# A minibinder for ribonuclease P protein, change by change

The target is the ribonuclease P protein component from Actinomycetes.

Target sequence: MLPEPYRLHRRTDFARTVRQGRRIGRRDLVVHVLLADGQEANRDHPSIRVGGPRFGLIVSKAVGNAVVRHRVARRLRHICASVAADLPEGADVVLRALPGAADTASDELQRQLRAGLRKLGVLTGSES

Starting binder sequence: DRRRVWRFRLKQFPNVKADIEKNEDTKFFFFEADDEDDDLSEDEGLELIALLLDKLAEILAELQ

The two are predicted to dock like this:
Amino acid sequence: MLPEPYRLHRRTDFARTVRQGRRIGRRDLVVHVLLADGQEANRDHPSIRVGGPRFGLIVSKAVGNAVVRHRVARRLRHICASVAADLPEGADVVLRALPGAADTASDELQRQLRAGLRKLGVLTGSES
Amino acid sequence: DRRRVWRFRLKQFPNVKADIEKNEDTKFFFFEADDEDDDLSEDEGLELIALLLDKLAEILAELQ
């Protein structure tokens, strides 16, 4: 019996680990961008998801109690909606709130998000 | 109702409470994970995100 050497790469695992994507830390947020295979090919496949980017939030007890966490999540949701038009279709953006997020103004959180997205190379409309 | 929420836990992350929300006004899905232990490593956070996206796809298939 001969082993299959190409099994060491596990093509399905690499396709799924593209979901690991890129991340960048900011003062009060960690920004994750996850890209599926064929990001550009999404335009050519009518069965591919449309409707813009998808967003997620990870909020932990380090941010505060349940009331604080829900408030932070709601604020970040509105900020995500404000940047959605500047992201590629099919991008998944996930924010991990850090403890300082509860005490940081929404405009500053938005600035941090946009700076992270720009550094990750996913903003489509602005140099800022 | 213009807002629907699916609440669940993942076997791989029993200390995380997860919600997926669809809001017709924003035209996108939003998921939220509340980590009760405050102890997700970088790699665990990425795996959680991937599993939540898989769950979202399952929900979309059920909505028809």

All structures and binding effects here are computed estimates that would take experiments to confirm.

## The binder's third strand

Trial 1. Is changing the binder's Ala33 to Met a help, a hindrance or neither for binding?

Result: A predicted hindrance, so Ala33 stays. Its backbone hydrogen-bonds to those of target Leu57 and Val59, while its methyl group rests against target Ile58. With Met, the binder cannot be placed reliably. Strands paired this closely may leave little room for a long side chain.

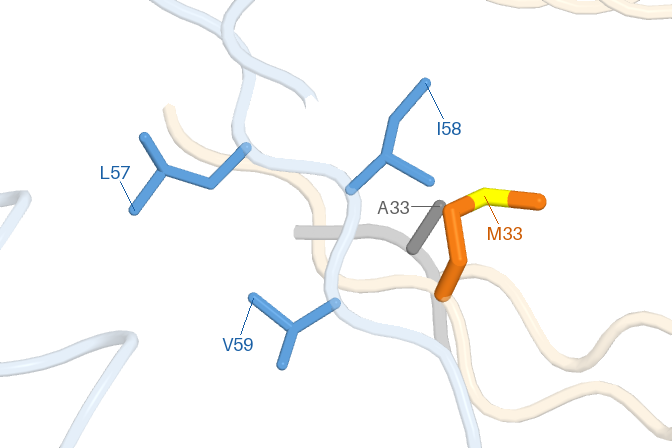
Ala33 to Met beside target Leu57, Ile58 and Val59, with the old side chain gray, the new one orange and target residues blue. Each close-up shows one of several predicted models, with close polar atoms joined by dashes; the text follows the consensus of the predictions, so the two can differ.

Trial 2. Are Phe28 to Arg and Phe31 to Met, made together, predicted to strengthen or weaken binding?

Result: They are predicted to weaken it greatly, and the pair is dropped. Binder Phe28 lies against target Phe55 and Ala81. Binder Phe31 contacts target Phe55, Gly56 and Val94, and forms backbone hydrogen bonds with Phe55 and Leu57. The variant has no dependable bound structure. Losing aromatic packing could explain this, but the trial cannot separate the two changes.

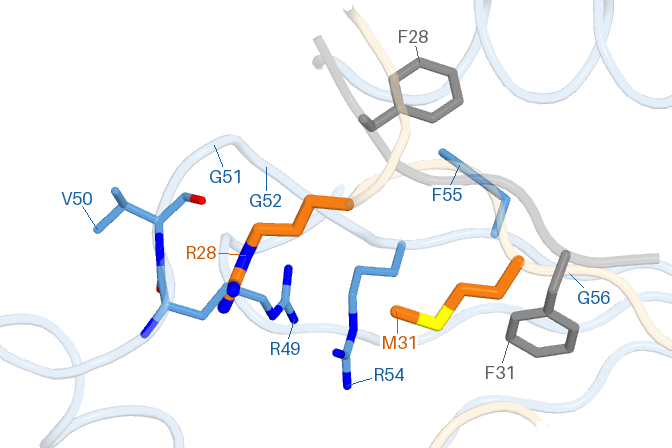
Phe28 to Arg and Phe31 to Met, overlaid on the earlier design's pose near target Val50, Gly51, Arg54, Phe55 and Gly56.

Trial 3. Does Asp35 to Val favour or disfavour binding?

Result: It favours predicted binding, giving a new best design so far. Val keeps Asp's backbone hydrogen bonds to target Val59 and Lys61 and its contact with Ser60, and adds packing against Val59. That nonpolar contact probably helps, as may the preference of beta-branched residues for strands.

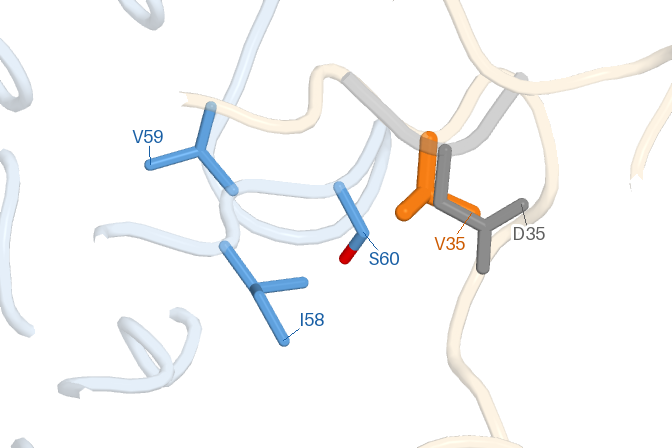
Asp35 to Val beside target Ile58, Val59 and Ser60.

## The helix and the second strand

Trial 4. Does the Leu56 to Tyr variant gain or lose affinity?

Result: Neither; computed affinity is about unchanged, and Leu56 stays. Either residue leans from the binder's helix against target Arg54, so the larger ring seems to offer nothing extra.

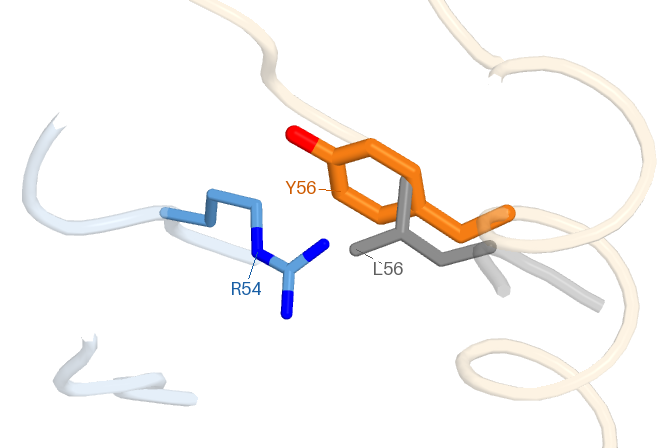
Leu56 to Tyr beside target Arg54.

Trial 5. Is Asp19 to Arg, combined with Lys22 to Tyr, a gain-of-affinity change?

Result: Yes, predicted affinity improves, and both changes are carried forward. Neither original residue, both on the binder's second strand, has a stable target contact, and nor does Tyr22. Arg19 sits near target Arg77, where like charges should repel, and binder Phe28 loses its contact with target Phe55. These contacts do not explain the gain, and neither change can be credited alone.

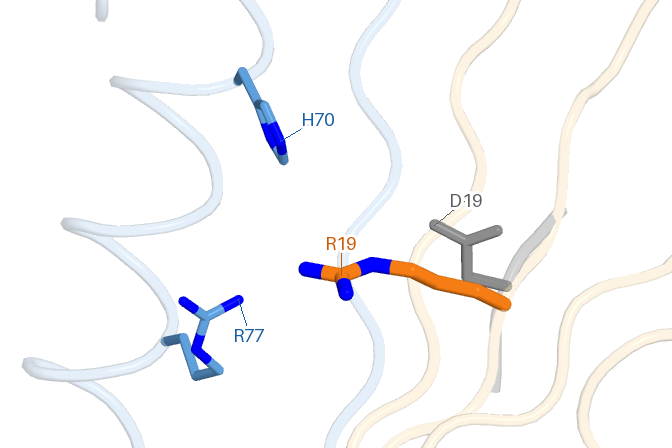
Asp19 to Arg with target His70 and Arg77.

Trial 6. What is the verdict on Asp54 to Glu: a help, a hindrance or neither?

Result: Neither, really, in the prediction, so Asp54 remains. This helix residue touches target Arg11 and Phe14, whereas Glu keeps only Phe14. Elsewhere, binder Phe29 and Leu60 pick up target Val50, while binder Leu53 loses target Asp92. The gains and losses may cancel.

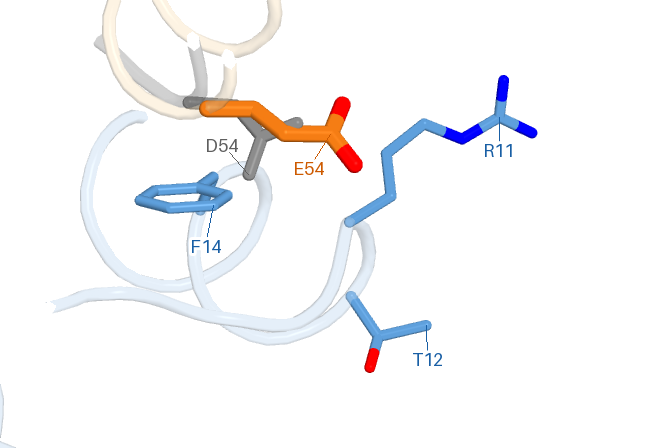
Asp54 to Glu near target Arg11, Thr12 and Phe14.

## The loop and the strand's aromatic residues

Trial 7. Is Leu40 to His predicted to strengthen or weaken binding?

Result: It is predicted to weaken it, and Leu40 stays. The backbone of this loop residue hydrogen-bonds to target Arg96, but His makes no lasting target contact. Binder Asp39 also loses its salt bridge to Arg96, and binder Phe28 its contact with target Ala84. The leucine side chain may help shape the loop so that it can engage the arginine.

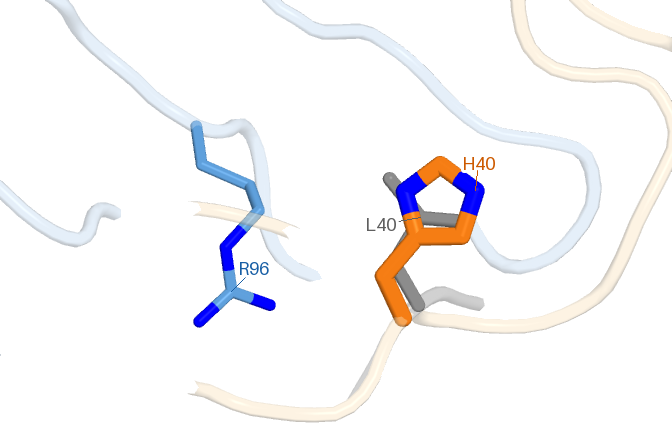
Leu40 to His near target Arg96.

Trial 8. Does Phe28 to Trp favour or disfavour binding?

Result: It is predicted to do neither, so Trp is not adopted. In the best design so far, binder Phe28 contacts target Ala84. The larger ring reaches target Ala81 too, while binder Asp34 loses its packing against target Arg69. The added aromatic surface brings no evident net benefit.

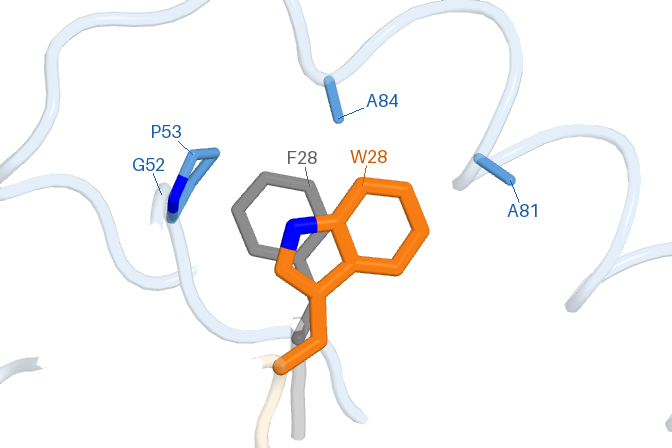
Phe28 to Trp among target Gly52, Pro53, Ala81 and Ala84.

Trial 9. Does the Phe31 to Val variant gain or lose affinity?

Result: It loses predicted affinity, and Phe31 is retained. Val preserves the backbone hydrogen bonds to target Phe55 and Leu57, but gives up the ring's packing against Phe55, Gly56 and Val94. Strand pairing is apparently only part of this position's job, and Val seems too short to do the rest.

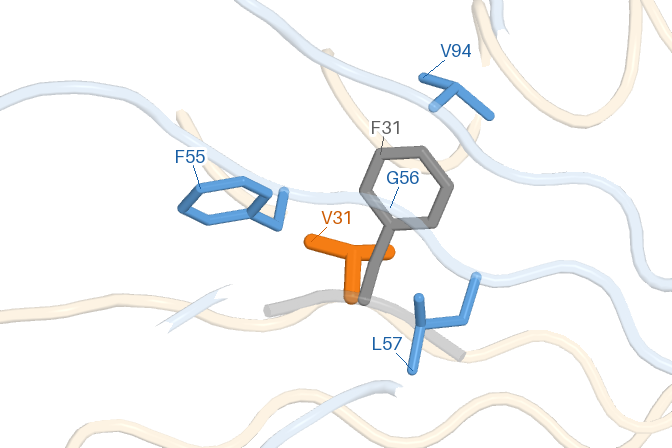
Phe31 to Val with target Phe55, Gly56, Leu57 and Val94.

## The helix face and the strands' acidic residues

Trial 10. Is Leu46 to Lys a gain-of-affinity change?

Result: No, it reduces computed affinity, so Leu46 stays. Leu nestles against target Val18 and Arg23, while Lys only grazes target Gln20. The binder shifts, and its Ile49 and Ala50 lose contact with target Val18 and Ala15, respectively. A positive charge is probably a poor match for a nonpolar patch bordered by arginine.

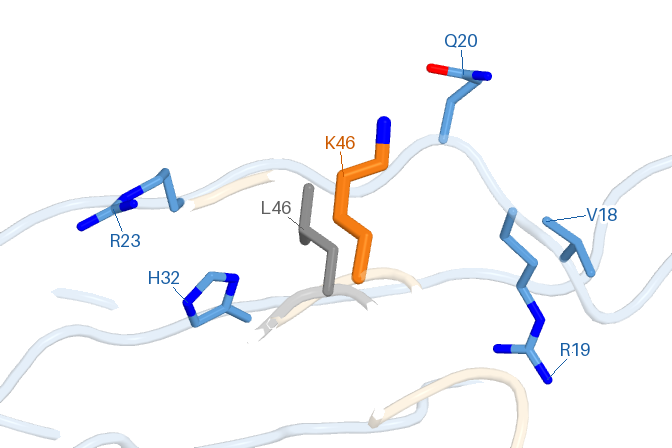
Leu46 to Lys near target Val18, Gln20 and Arg23.

Trial 11. Is Asp34 to Pro a help, a hindrance or neither?

Result: A large predicted hindrance, and it is discarded. Binder Asp34 lies against target Arg69 and forms a salt bridge with it; Pro makes only glancing contact with Arg69 and Val59. Binder Ala33 also loses its backbone hydrogen bond to target Val59, and binder Asp39 its salt bridge to target Arg96. Besides removing the charge, proline's ring restricts the backbone and likely distorts the paired strand.

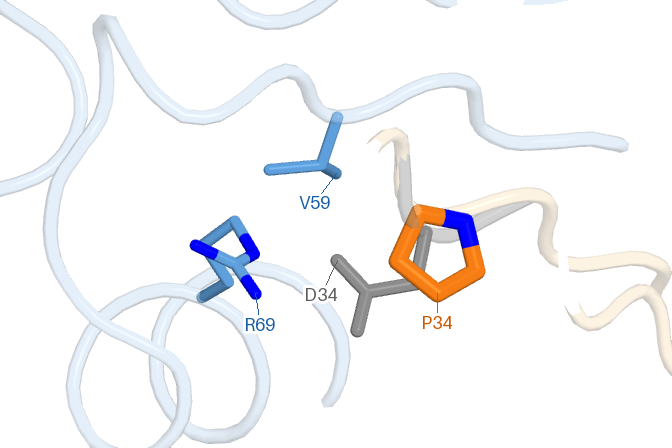
Asp34 to Pro beside target Val59 and Arg69.

Trial 12. Is Glu21 to Tyr predicted to strengthen or weaken binding?

Result: Neither; predicted binding stays about the same, and Glu21 remains. Its salt bridge from the second strand to target Arg77 gives way to a faint contact from Tyr. That bridge appears dispensable, perhaps because binder Glu32 also pairs with this arginine.

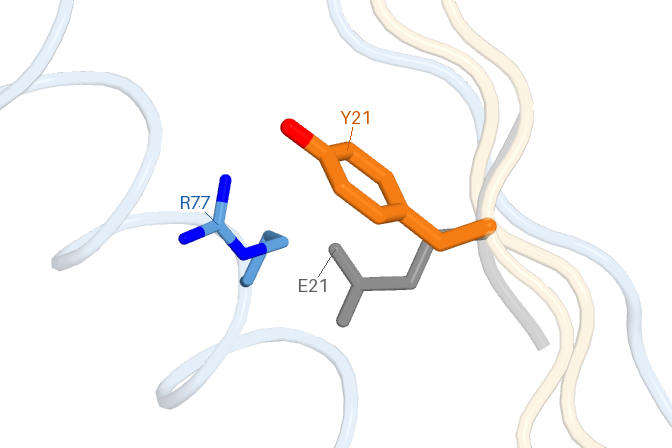
Glu21 to Tyr beside target Arg77.

## Around the target's glycine-rich loop

Trial 13. Does Leu60 to Ala favour or disfavour binding?

Result: It favours modelled binding, and Ala60 joins the best design so far. Leu, late in the binder's helix, only brushes target Arg54, whereas Ala sits against target Val50. A smaller side chain may let the helix and this loop approach each other. The contacts are only a partial explanation, since binder Leu46 and Ile49 lose target Val18, and binder Ala50 loses target Ala15.

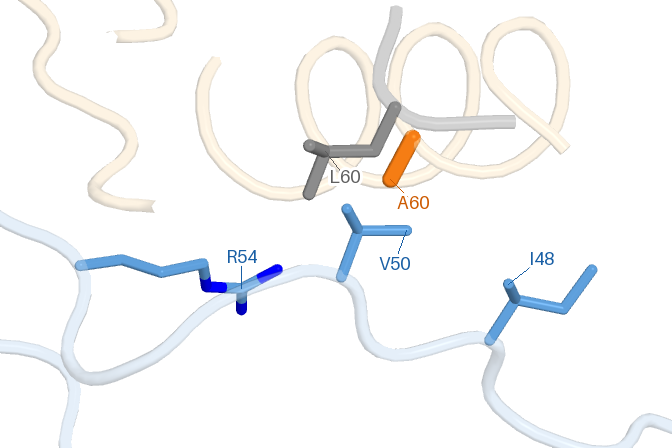
Leu60 to Ala near target Ile48, Val50 and Arg54.

Trial 14. Does the binder gain or lose affinity with Phe28 to Arg alone?

Result: It gains predicted affinity, and Arg28 is carried forward. By now, Phe28 makes only slight contact with target Pro53. Arg lies against target Gly51 and hydrogen-bonds to its backbone, and binder Leu46 regains target Val18. A long hydrogen-bond donor seems to suit this loop better than an underused ring. This casts suspicion on Phe31 to Met in trial 2, although the surrounding design has changed since then.

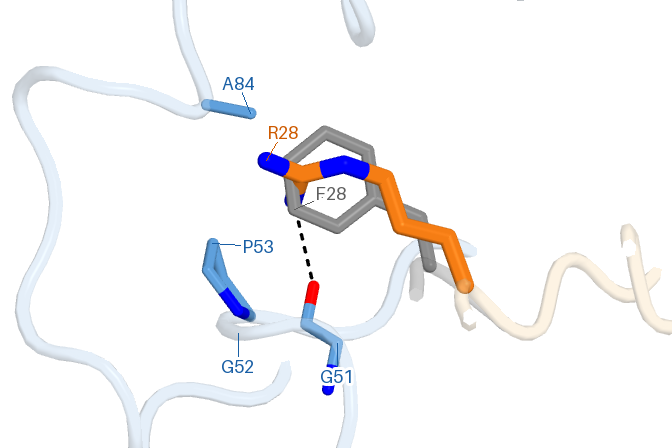
Phe28 to Arg with target Gly51, Gly52, Pro53 and Ala84.

## Side chains near the target's charged residues

Trial 15. Is Asp54 to Glu a gain-of-affinity change in the current best design?

Result: No, expected affinity is essentially unchanged, and Asp54 stays. Asp now has no persistent target contact, while the longer Glu reaches target Phe14. As in trial 6, the choice between these acids seems to matter little.

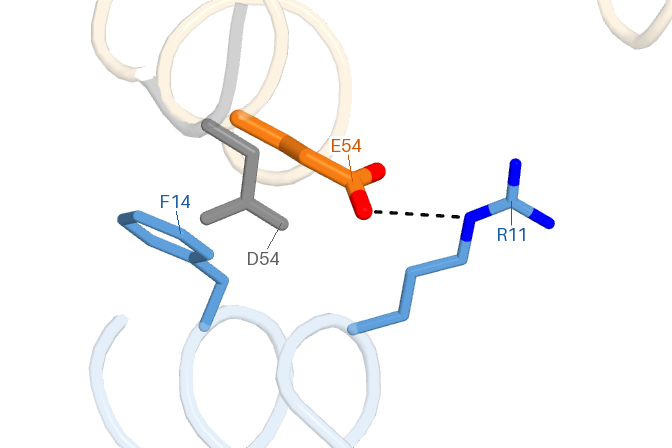
Asp54 to Glu near target Arg11 and Phe14.

Trial 16. Is Asp34 to Glu a help, a hindrance or neither?

Result: Neither, as computed, so Asp34 remains. Both acids form the salt bridge to target Arg69. Taken with the proline result, this suggests that side-chain length can vary a little here if the charge and strand shape survive.

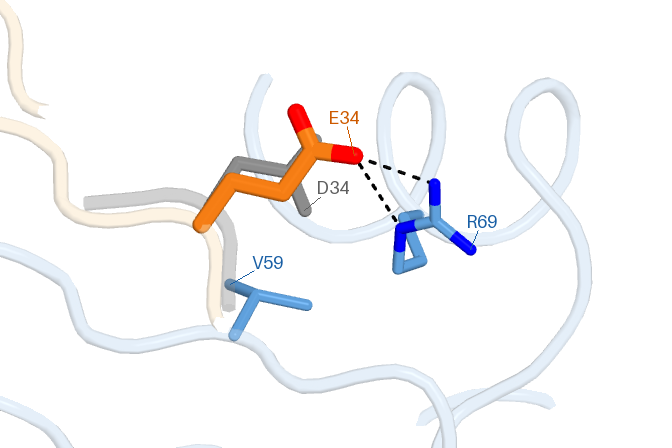
Asp34 to Glu beside target Val59 and Arg69.

Trial 17. Is Leu53 to Lys predicted to strengthen or weaken binding?

Result: It is predicted to weaken it, and Leu53 stays. Leu rests against target Asp92. Lys forms a salt bridge with that acid, but also brings its charge near target Arg54. Binder Asp34 gains packing against target Arg69, while binder Arg28 and Leu46 lose theirs against target Gly51 and Val18, respectively. Repulsion and the cost of partly burying a charge may outweigh the new bridge.

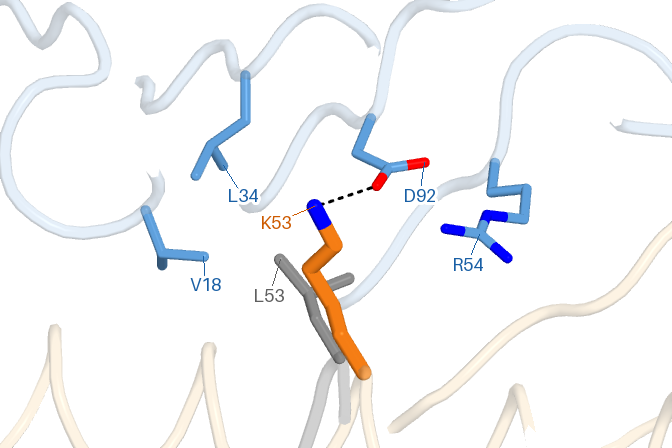
Leu53 to Lys among target Val18, Leu34, Arg54 and Asp92.

## What this target wants from a binder

The best design overall carries Asp19 to Arg, Lys22 to Tyr, Phe28 to Arg, Asp35 to Val and Leu60 to Ala. It is predicted to bind far better than the start, with a confidently modelled interface.

Final binder sequence: DRRRVWRFRLKQFPNVKARIEYNEDTKRFFFEADVEDDDLSEDEGLELIALLLDKLAEIAAELQ

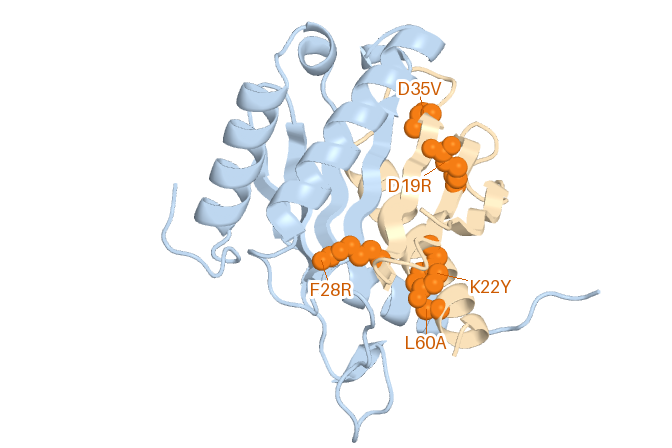
The final complex, with the target pale blue, the binder pale orange and side chains that differ from the start as orange spheres.

The predictions favour a binder strand whose positions 31, 33 and 35 pair with the target's backbone from Phe55 to Lys61. Among the residues tried, they prefer aromatic Phe at 31, small Ala at 33 and beta-branched Val at 35, with either acid at 34 facing target Arg69. In the final model, binder Phe30 adds packing and Glu32 pairs with target Arg77, though neither is varied here.

Around that strand, the predictions favour binder Leu40 in the loop that meets target Arg96, and nonpolar Leu46 and Leu53 on the helix, where binder Leu48 and Ile49 also cover target Ile58. Near the target's glycine-rich loop, they prefer a small residue at binder position 60 and, with the other changes in place, Arg at 28. Binder Arg19 and Tyr22 are favoured as a pair for unclear reasons, while the swaps tried at 21, 54 and 56 make little difference.

They argue against bulk at binder position 33, proline at 34, losing the ring at 31, His at 40, and lysine at 46 or 53, where the target already has arginines close by.